Client: The target is a MATH domain-containing protein from Brassiceae, possibly just one domain of it: MEILRLLPRTEVISVPNVSEESIPLRTLEVIGFHVLPSQVQSVRLIFERHPEAAVEFRAKNQHLRTTYIIFLLSLIETLYQPLQELSSEDLVEADIALTYLKDAGFKVDWLENKLDLLKARKEKEKACEVRVQEMEVQLHDLKHKFEIEKAELVVCN

My starting minibinder is: SFESFISEFRSFASSFSGSSPFFARIVRRLLEYVEAAADDDDDDDDDVFAFALIAFFIISRIFQ

In silico complex, binder last:
């Protein structure tokens, strides 16, 4: 009877005698991508939720593939910040990065949809700020005119 | 030298981080990967260095 029945979900269990070397890995392979150990869970989660994302991805060089994963992780981290933390420049640059992911064969419609939503919300926010600023100018001008007329009334009697 | 490349790469990253946190994040992560890959015995330091330089130039040309 084999020990493997006691280890139901873990495929990376080290055999203690083999693990005596204890050489730490600098990068790890996740779904055909070489990533840092700190990135492993993030990459796994992304492809669990979006298993189609890299099916048509064409880059074959491992370092180039890692570069694209870094773009993807950075894009996700940026797009899922609160709207107040996002600048218009962030959204322009995220759009550029998203386009390069798509051109390389990544299926990232969910990020494209998120970006479009953020762009629309940011435009609405900017338009509201402009309107409020214009209304503040008008209020200031009206208050000034009111004080002039009020002063004129006193002079007249 | 590799340390010299890292210094130049970090200086370039500073020029982006002043105007864009997104690009600064990408450059920082590329730097972390290059350093980790250079320590890996399976990778040729010259290949990793050349590839990181290519990725760096692609980013800088595209985002200009």
């Amino acid at each position: 009877m084999e020990i493997l029945r006691l280890l139901p979900r873990t495929e990376v269990i080290s055999v203690p005698n083999v693990s005596e070397e204890s050489i730490p890995l600098r990068t790890l392979e996740v779904i055909g991508f070489h990533v840092l150990p700190s990135q492993v869970q993030s990459v796994r989660l992304i492809f669990e939720r979006h298993p189609e994302a890299a099916v048509e991805f064409r880059a074959k060089n491992q370092h180039l593939r890692t570069t694209y994963i870094i773009f993807l992780l950075s894009l996700i981290e940026t797009l899922y910040q609160p709207l107040q933390e996002l600048s218009s420049e962030d959204l322009v640059e995220a759009d550029i990065a998203l386009t390069y992911l798509k051109d390389a064969g990544f299926k990232v419609d969910w990020l494209e949809n998120k970006l479009d939503l953020l762009k629309a919300r940011k435009e609405k926010e900017k338009a509201c700020e402009v309107r409020v600023q214009e209304m503040e100018v008008q209020l200031h001008d009206l208050k000034h005119k009111f004080e002039i007329e009020k002063a004129e009334l006193v002079v007249c009697n | 030298s590799f340390e010299s490349f890292i210094s130049e790469f970090r200086s370039f990253a500073s020029s982006f981080s002043g105007s864009s946190p997104f690009f600064a994040r990408i450059v920082r992560r590329l730097l972390e990967y290059v350093e980790a890959a250079a320590d890996d015995d399976d990778d040729d330091d010259d290949d990793v260095f050349a590839f990181a330089l290519i990725a760096f130039f692609i980013i800088s040309r595209i985002f200009q």

Where does it sit?

Consultant: On a mostly helical site, with hydrophobic Ile70, Phe71 and Leu75 alongside polar His63, Ser74, Glu77 and Glu93. All structures and binding changes here are computed, not measured.

Client: In the binder, Val48 grazes target His63, Phe51 meets Asn61, His63 and Leu64, and Phe63 meets Glu93. How do V48A, F51M and F63Y look together?

Consultant: Unremarkable, with predicted binding about unchanged, so the start remains the working design. None keeps a lasting contact, though binder Asp47 reaches His63, perhaps compensating.

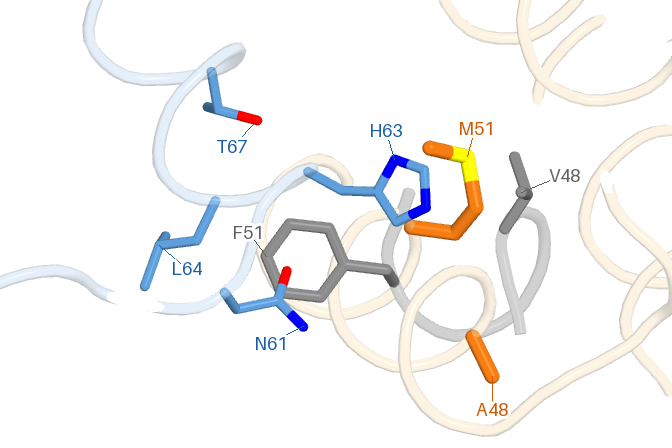
F51M and V48A near Asn61, His63 and Leu64, with old side chains gray, new ones orange and target residues blue. Each close-up shows one of several predicted models, with close polar atoms joined by dashes; a bond that most other predictions lack is treated as absent in the text.

Client: Ala24 and Asp47 lack persistent target contacts. True or false: A24L with D47S would outperform the working design.

Consultant: True, as predicted, and both carry forward. Leu24 stays clear of the target and Ser47 only brushes His63, so the contacts leave the gain unexplained.

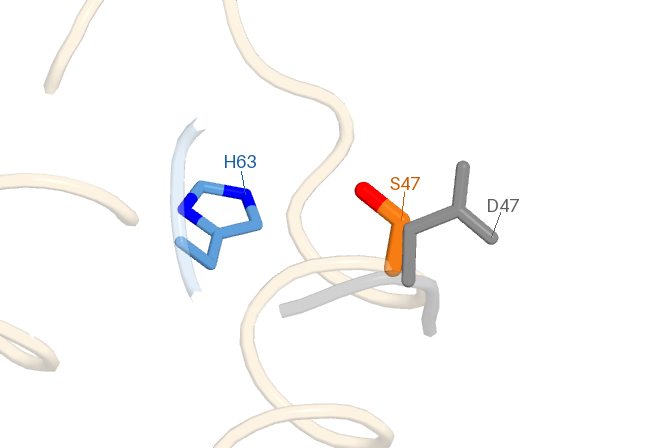
D47S beside target His63.

Client: Characterise F23L, where the phenylalanine skims target Glu93.

Consultant: Favourable: modelled binding improves, and it stays. Leucine also just skims Glu93, so the contacts offer no reason.

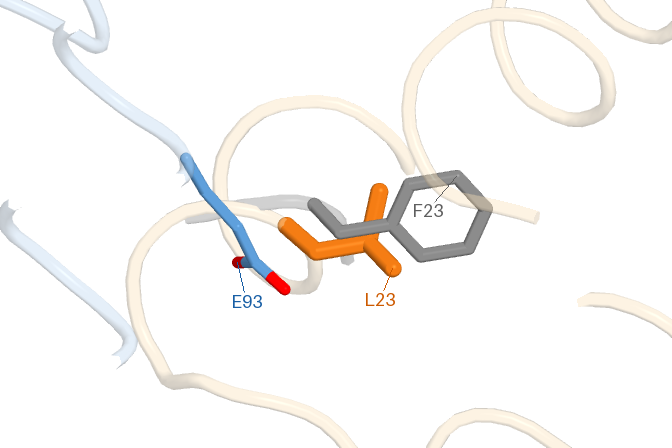
F23L beside target Glu93.

Client: Ser47 now hydrogen-bonds to target His63. How does S47Y look?

Consultant: Predicted binding is about level, so serine remains. Tyrosine rests against Val18 and His63, the pose shifts, and binder Tyr33 leaves His63. New packing may offset the lost hydrogen bonds.

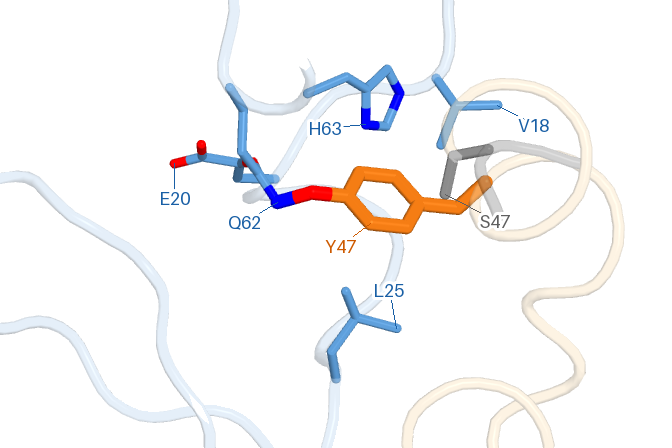
S47Y near target Val18 and His63, with the old binder laid onto the new pose.

Client: Phe22 touches target Ser74, Leu75, Thr78, Glu93, Ala94 and Ala97, and its backbone bonds to Asp90. True or false: F22L would do better.

Consultant: True, by prediction, and it is kept. Leucine retains only Ser74, Leu75 and Thr78, while binder Tyr33 gains Ile70. A smaller hydrophobic side chain may let the helix seat better.

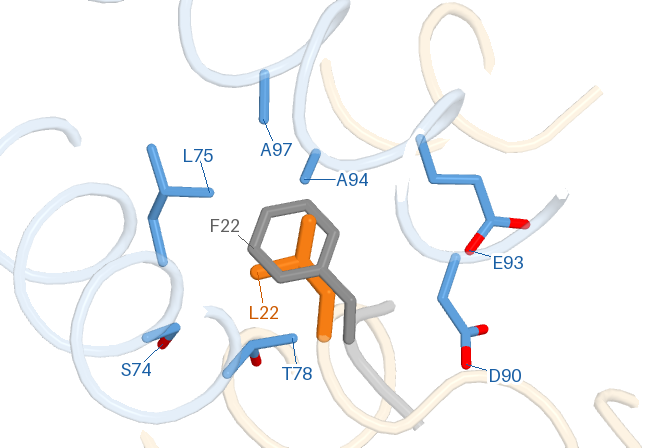
F22L among target Ser74, Leu75, Thr78 and Glu93.

Client: Arg29 lies against target Ile70 and Leu73, hydrogen-bonds to Ser74 and salt-bridges Glu77. Ile58 meets Phe71 and Tyr100. Characterise R29L with I58F.

Consultant: Unfavourable: computed binding suffers, and both are dropped. Leu29 keeps only Ile70, and Phe58 disengages. Losing arginine's polar bonds could matter, but this trial cannot apportion blame.

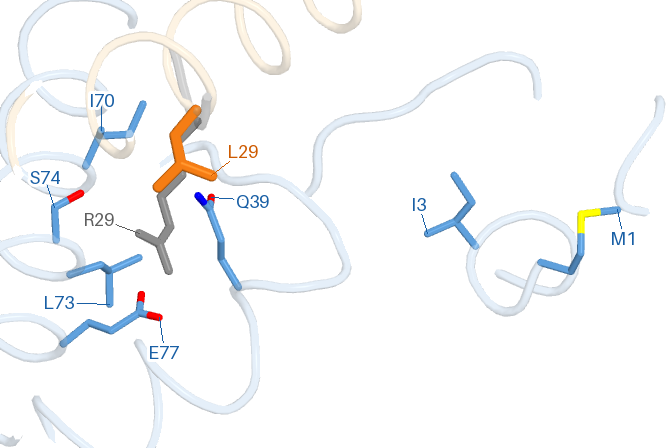
R29L near target Ile70, Leu73, Ser74 and Glu77.

Client: How do L22M, R25K and D40E look? Leu22 sits as before, and Asp40 has no regular partner. Arg25 touches target Ser74, salt-bridges Glu77 and hydrogen-bonds to Thr78 and Gln81.

Consultant: Poor; predicted binding deteriorates, so none stays. Met22 trades Ser74 for Glu93 and Ala94, and Glu40 bonds to Thr27. Lys25 loses the salt bridge and the Thr78 bond, suggesting that charge alone cannot replace arginine's branched tip.

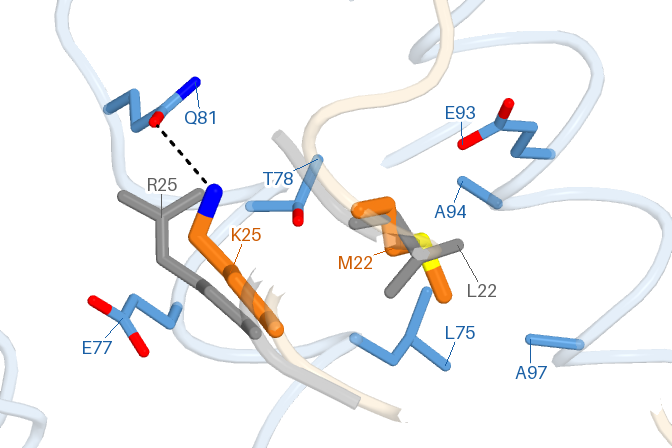
L22M and R25K near target Leu75, Glu77, Thr78 and Gln81.

Client: Arg29 holds target Ser74 and Glu77, Leu30 touches Ile70, and Ala55 grazes Thr67. True or false: R29F, L30S and A55Q would win together.

Consultant: False, they are expected to underperform and are discarded. Gln55 hydrogen-bonds to Thr67, but Ser30 scarcely reaches Ile70. Phe29 covers Ile70, Leu73 and Ser74 without arginine's polar bonds, again a plausible cost.

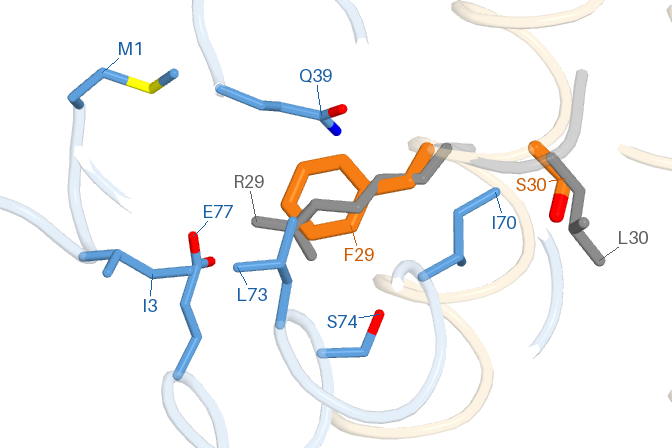
R29F and L30S near target Ile70, Ser74 and Glu77.

Client: Characterise E32D, I58S and I62V. Glu32 brushes target Leu36, Ile58 meets Phe71 and Tyr100, and Ile62 meets Ile96, Ala97 and Tyr100.

Consultant: Favourable: predicted binding improves, and all join the working design. Asp32 still brushes Leu36, Ser58 adds a hydrogen bond to Tyr100, and Val62 adds Phe71. Smaller side chains may nest better against these rings.

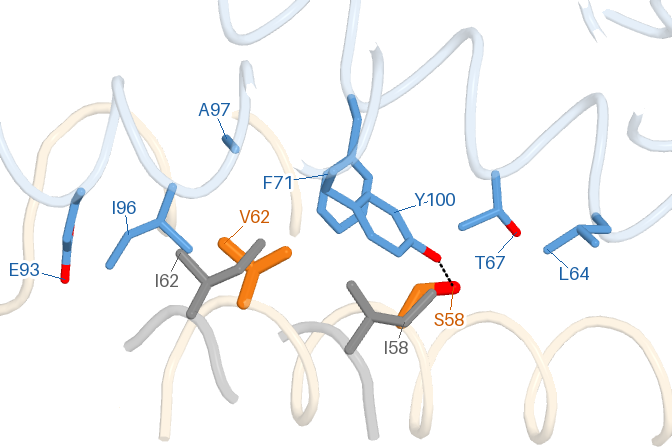
I58S and I62V near target Phe71, Ile96 and Tyr100.

Client: How does reverting with S58I look, given serine's contacts with target Phe71 and Tyr100?

Consultant: Poor; modelled binding deteriorates, so serine stays. Isoleucine touches Tyr100 but loses Phe71 and the hydrogen bond. This isolates position 58, where a small side chain with a hydroxyl apparently helps.

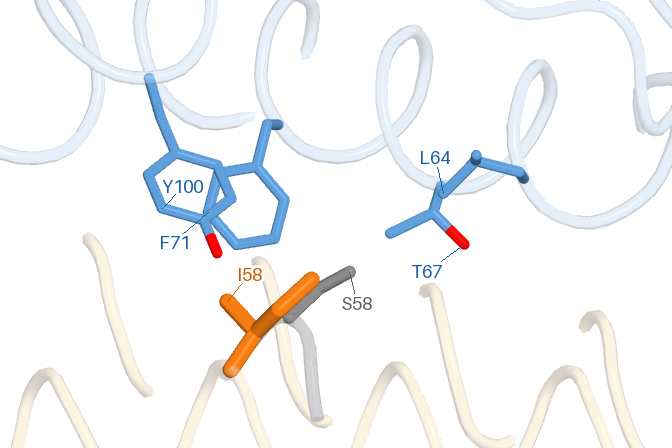
S58I near target Phe71 and Tyr100.

Client: Pro21 rests on target Asp90, and Arg25 pairs with Glu77. True or false: P21Y with R25E would beat the working design.

Consultant: False, the pair is predicted to trail and is dropped. Tyr21 hydrogen-bonds to Glu77 and meets Thr78 and Gln81. Glu25, however, puts negative charge beside Glu77, probably replacing attraction with repulsion.

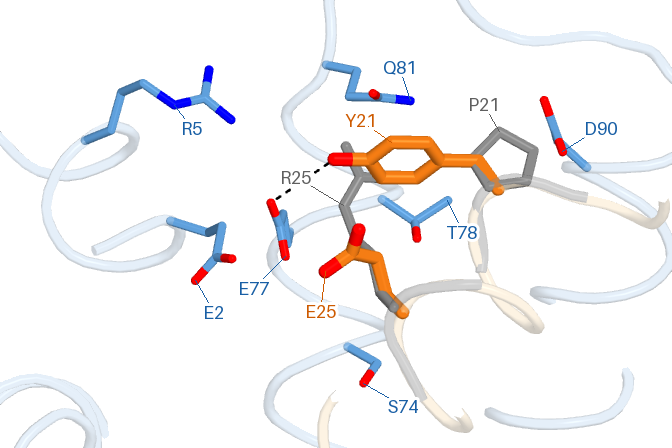
P21Y and R25E near target Glu77, Thr78 and Gln81.

Client: Characterise P21S with L22F, replacing the proline at target Asp90 and the leucine at Ser74, Leu75 and Thr78.

Consultant: Unfavourable: computed binding suffers, and neither is kept. In a different pose, Ser21 meets Glu89, Asp90 and Glu93, while Phe22 loses its hold. That fits the earlier preference for leucine, though losing rigid proline may contribute.

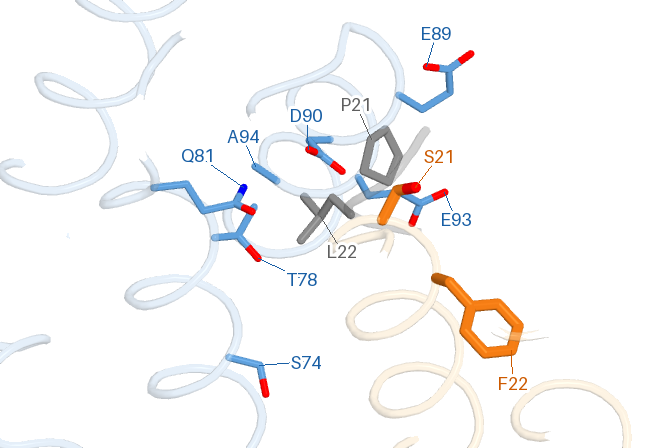
P21S and L22F near target Thr78, Asp90 and Glu93.

Client: Phe51 now touches target His63 and Thr66, while Phe16 and Gln64 have no stable partners. How do F16Y, F51Y and Q64N look?

Consultant: Poor; predicted binding deteriorates, and they are set aside. Tyr16 and Asn64 remain unengaged. Tyr51 bonds to Asn61 and swaps Thr66 for Leu64, while binder Leu22 loses Leu75, hinting at disturbed seating.

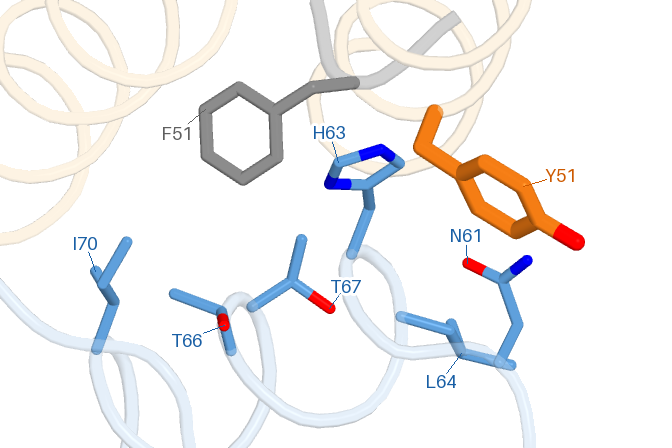
F51Y near target Asn61, His63, Leu64 and Thr66.

Client: True or false: P21G with F51Y would do better, with Pro21 at target Asp90 and Phe51 at His63 and Thr66.

Consultant: False, expected binding falls, so both go. Gly21 only grazes Thr78 and Asp90, Tyr51 again trades Thr66 for Leu64, and binder Ser47 loses its His63 bonds. Either mutation could be responsible.

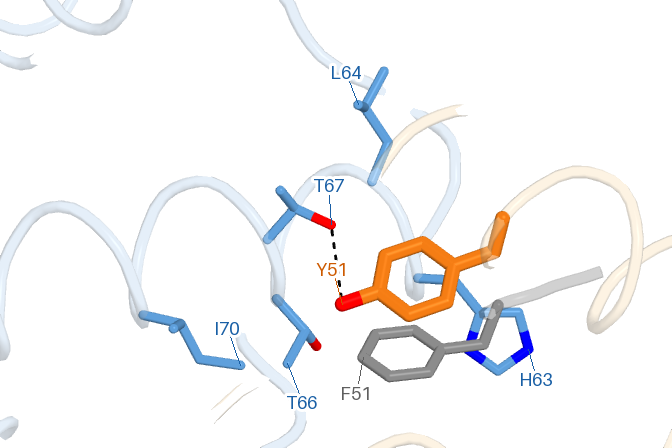
F51Y near target His63, Leu64 and Thr66.

Client: Characterise F2L, I6V and S19R, at positions without sustained target contact.

Consultant: Favourable: modelled binding improves, and all carry forward. Leu2 and Val6 stay off the target, while Arg19 brushes Glu93. Charge attraction might help, but so faint a contact explains little.

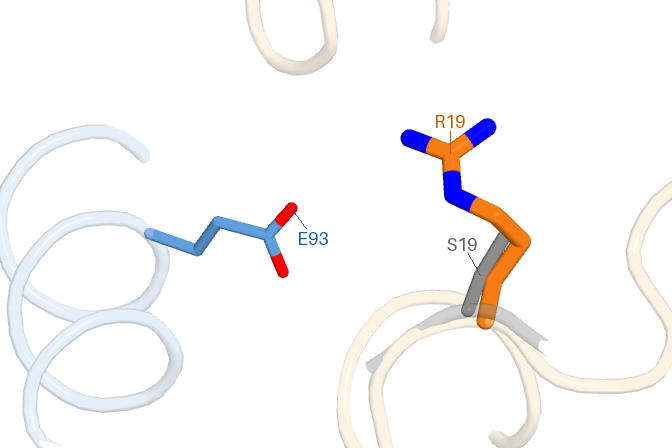
S19R beside target Glu93.

Client: How does F51Y look alone, with Phe51 still against target His63 and Thr66?

Consultant: Very poor; predicted binding deteriorates sharply, so phenylalanine stays. Tyrosine meets Asn61, His63 and Leu64 but leaves Thr66, and binder Pro21 and Leu22 lose Asp90 and Leu75. Accommodating the hydroxyl may unsettle the wider interface.

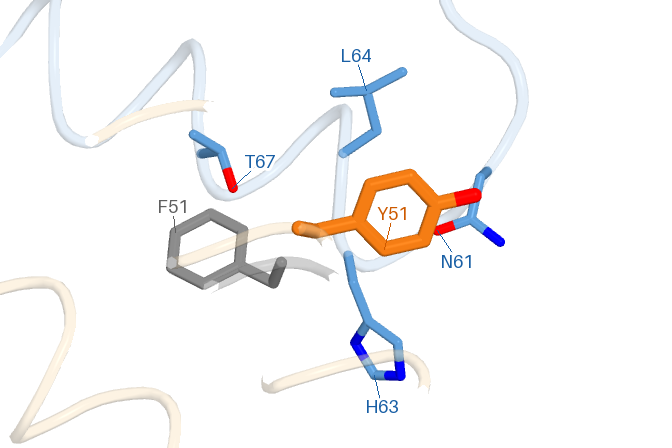
F51Y near target Asn61, His63 and Leu64, with the old binder laid onto the new pose.

Client: Which design is best overall?

Consultant: The working design, predicted to bind far better than the start, with a confidently modelled interface: SLESFVSEFRSFASSFSGRSPLLLRIVRRLLDYVEAAADDDDDDDDSVFAFALIAFFSISRVFQ

It carries F2L, I6V, S19R, F22L, F23L, A24L, E32D, D47S, I58S and I62V.

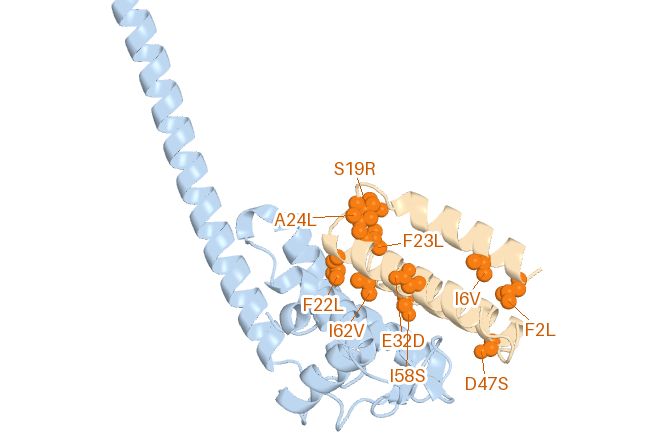
The final complex, with the target pale blue, the binder pale orange and side chains changed from the start as orange spheres.

Client: What does this target want from a binder?

Consultant: On the binder's second helix, the predictions favor leucine at 22 against target Leu75 and Thr78, and arginines at 25 and 29 around Glu77, although those arginines are only ever replaced alongside other mutations. Binder Ile26 and Leu30 supply hydrophobic cover for Phe71 and Ile70.

On the third helix, they favor phenylalanine at 51 against target His63 and Thr66, and serine at 58 bonding to Tyr100, with compact Val62 nearby. Binder position 47 accepts serine or tyrosine beside His63.

They argue against tyrosine at 51, phenylalanine at 22, isoleucine at 58 and, less conclusively, negative charge facing target Glu77. Avoid judging by contacts alone, since Leu22 touches less of the target than phenylalanine yet is predicted to bind better.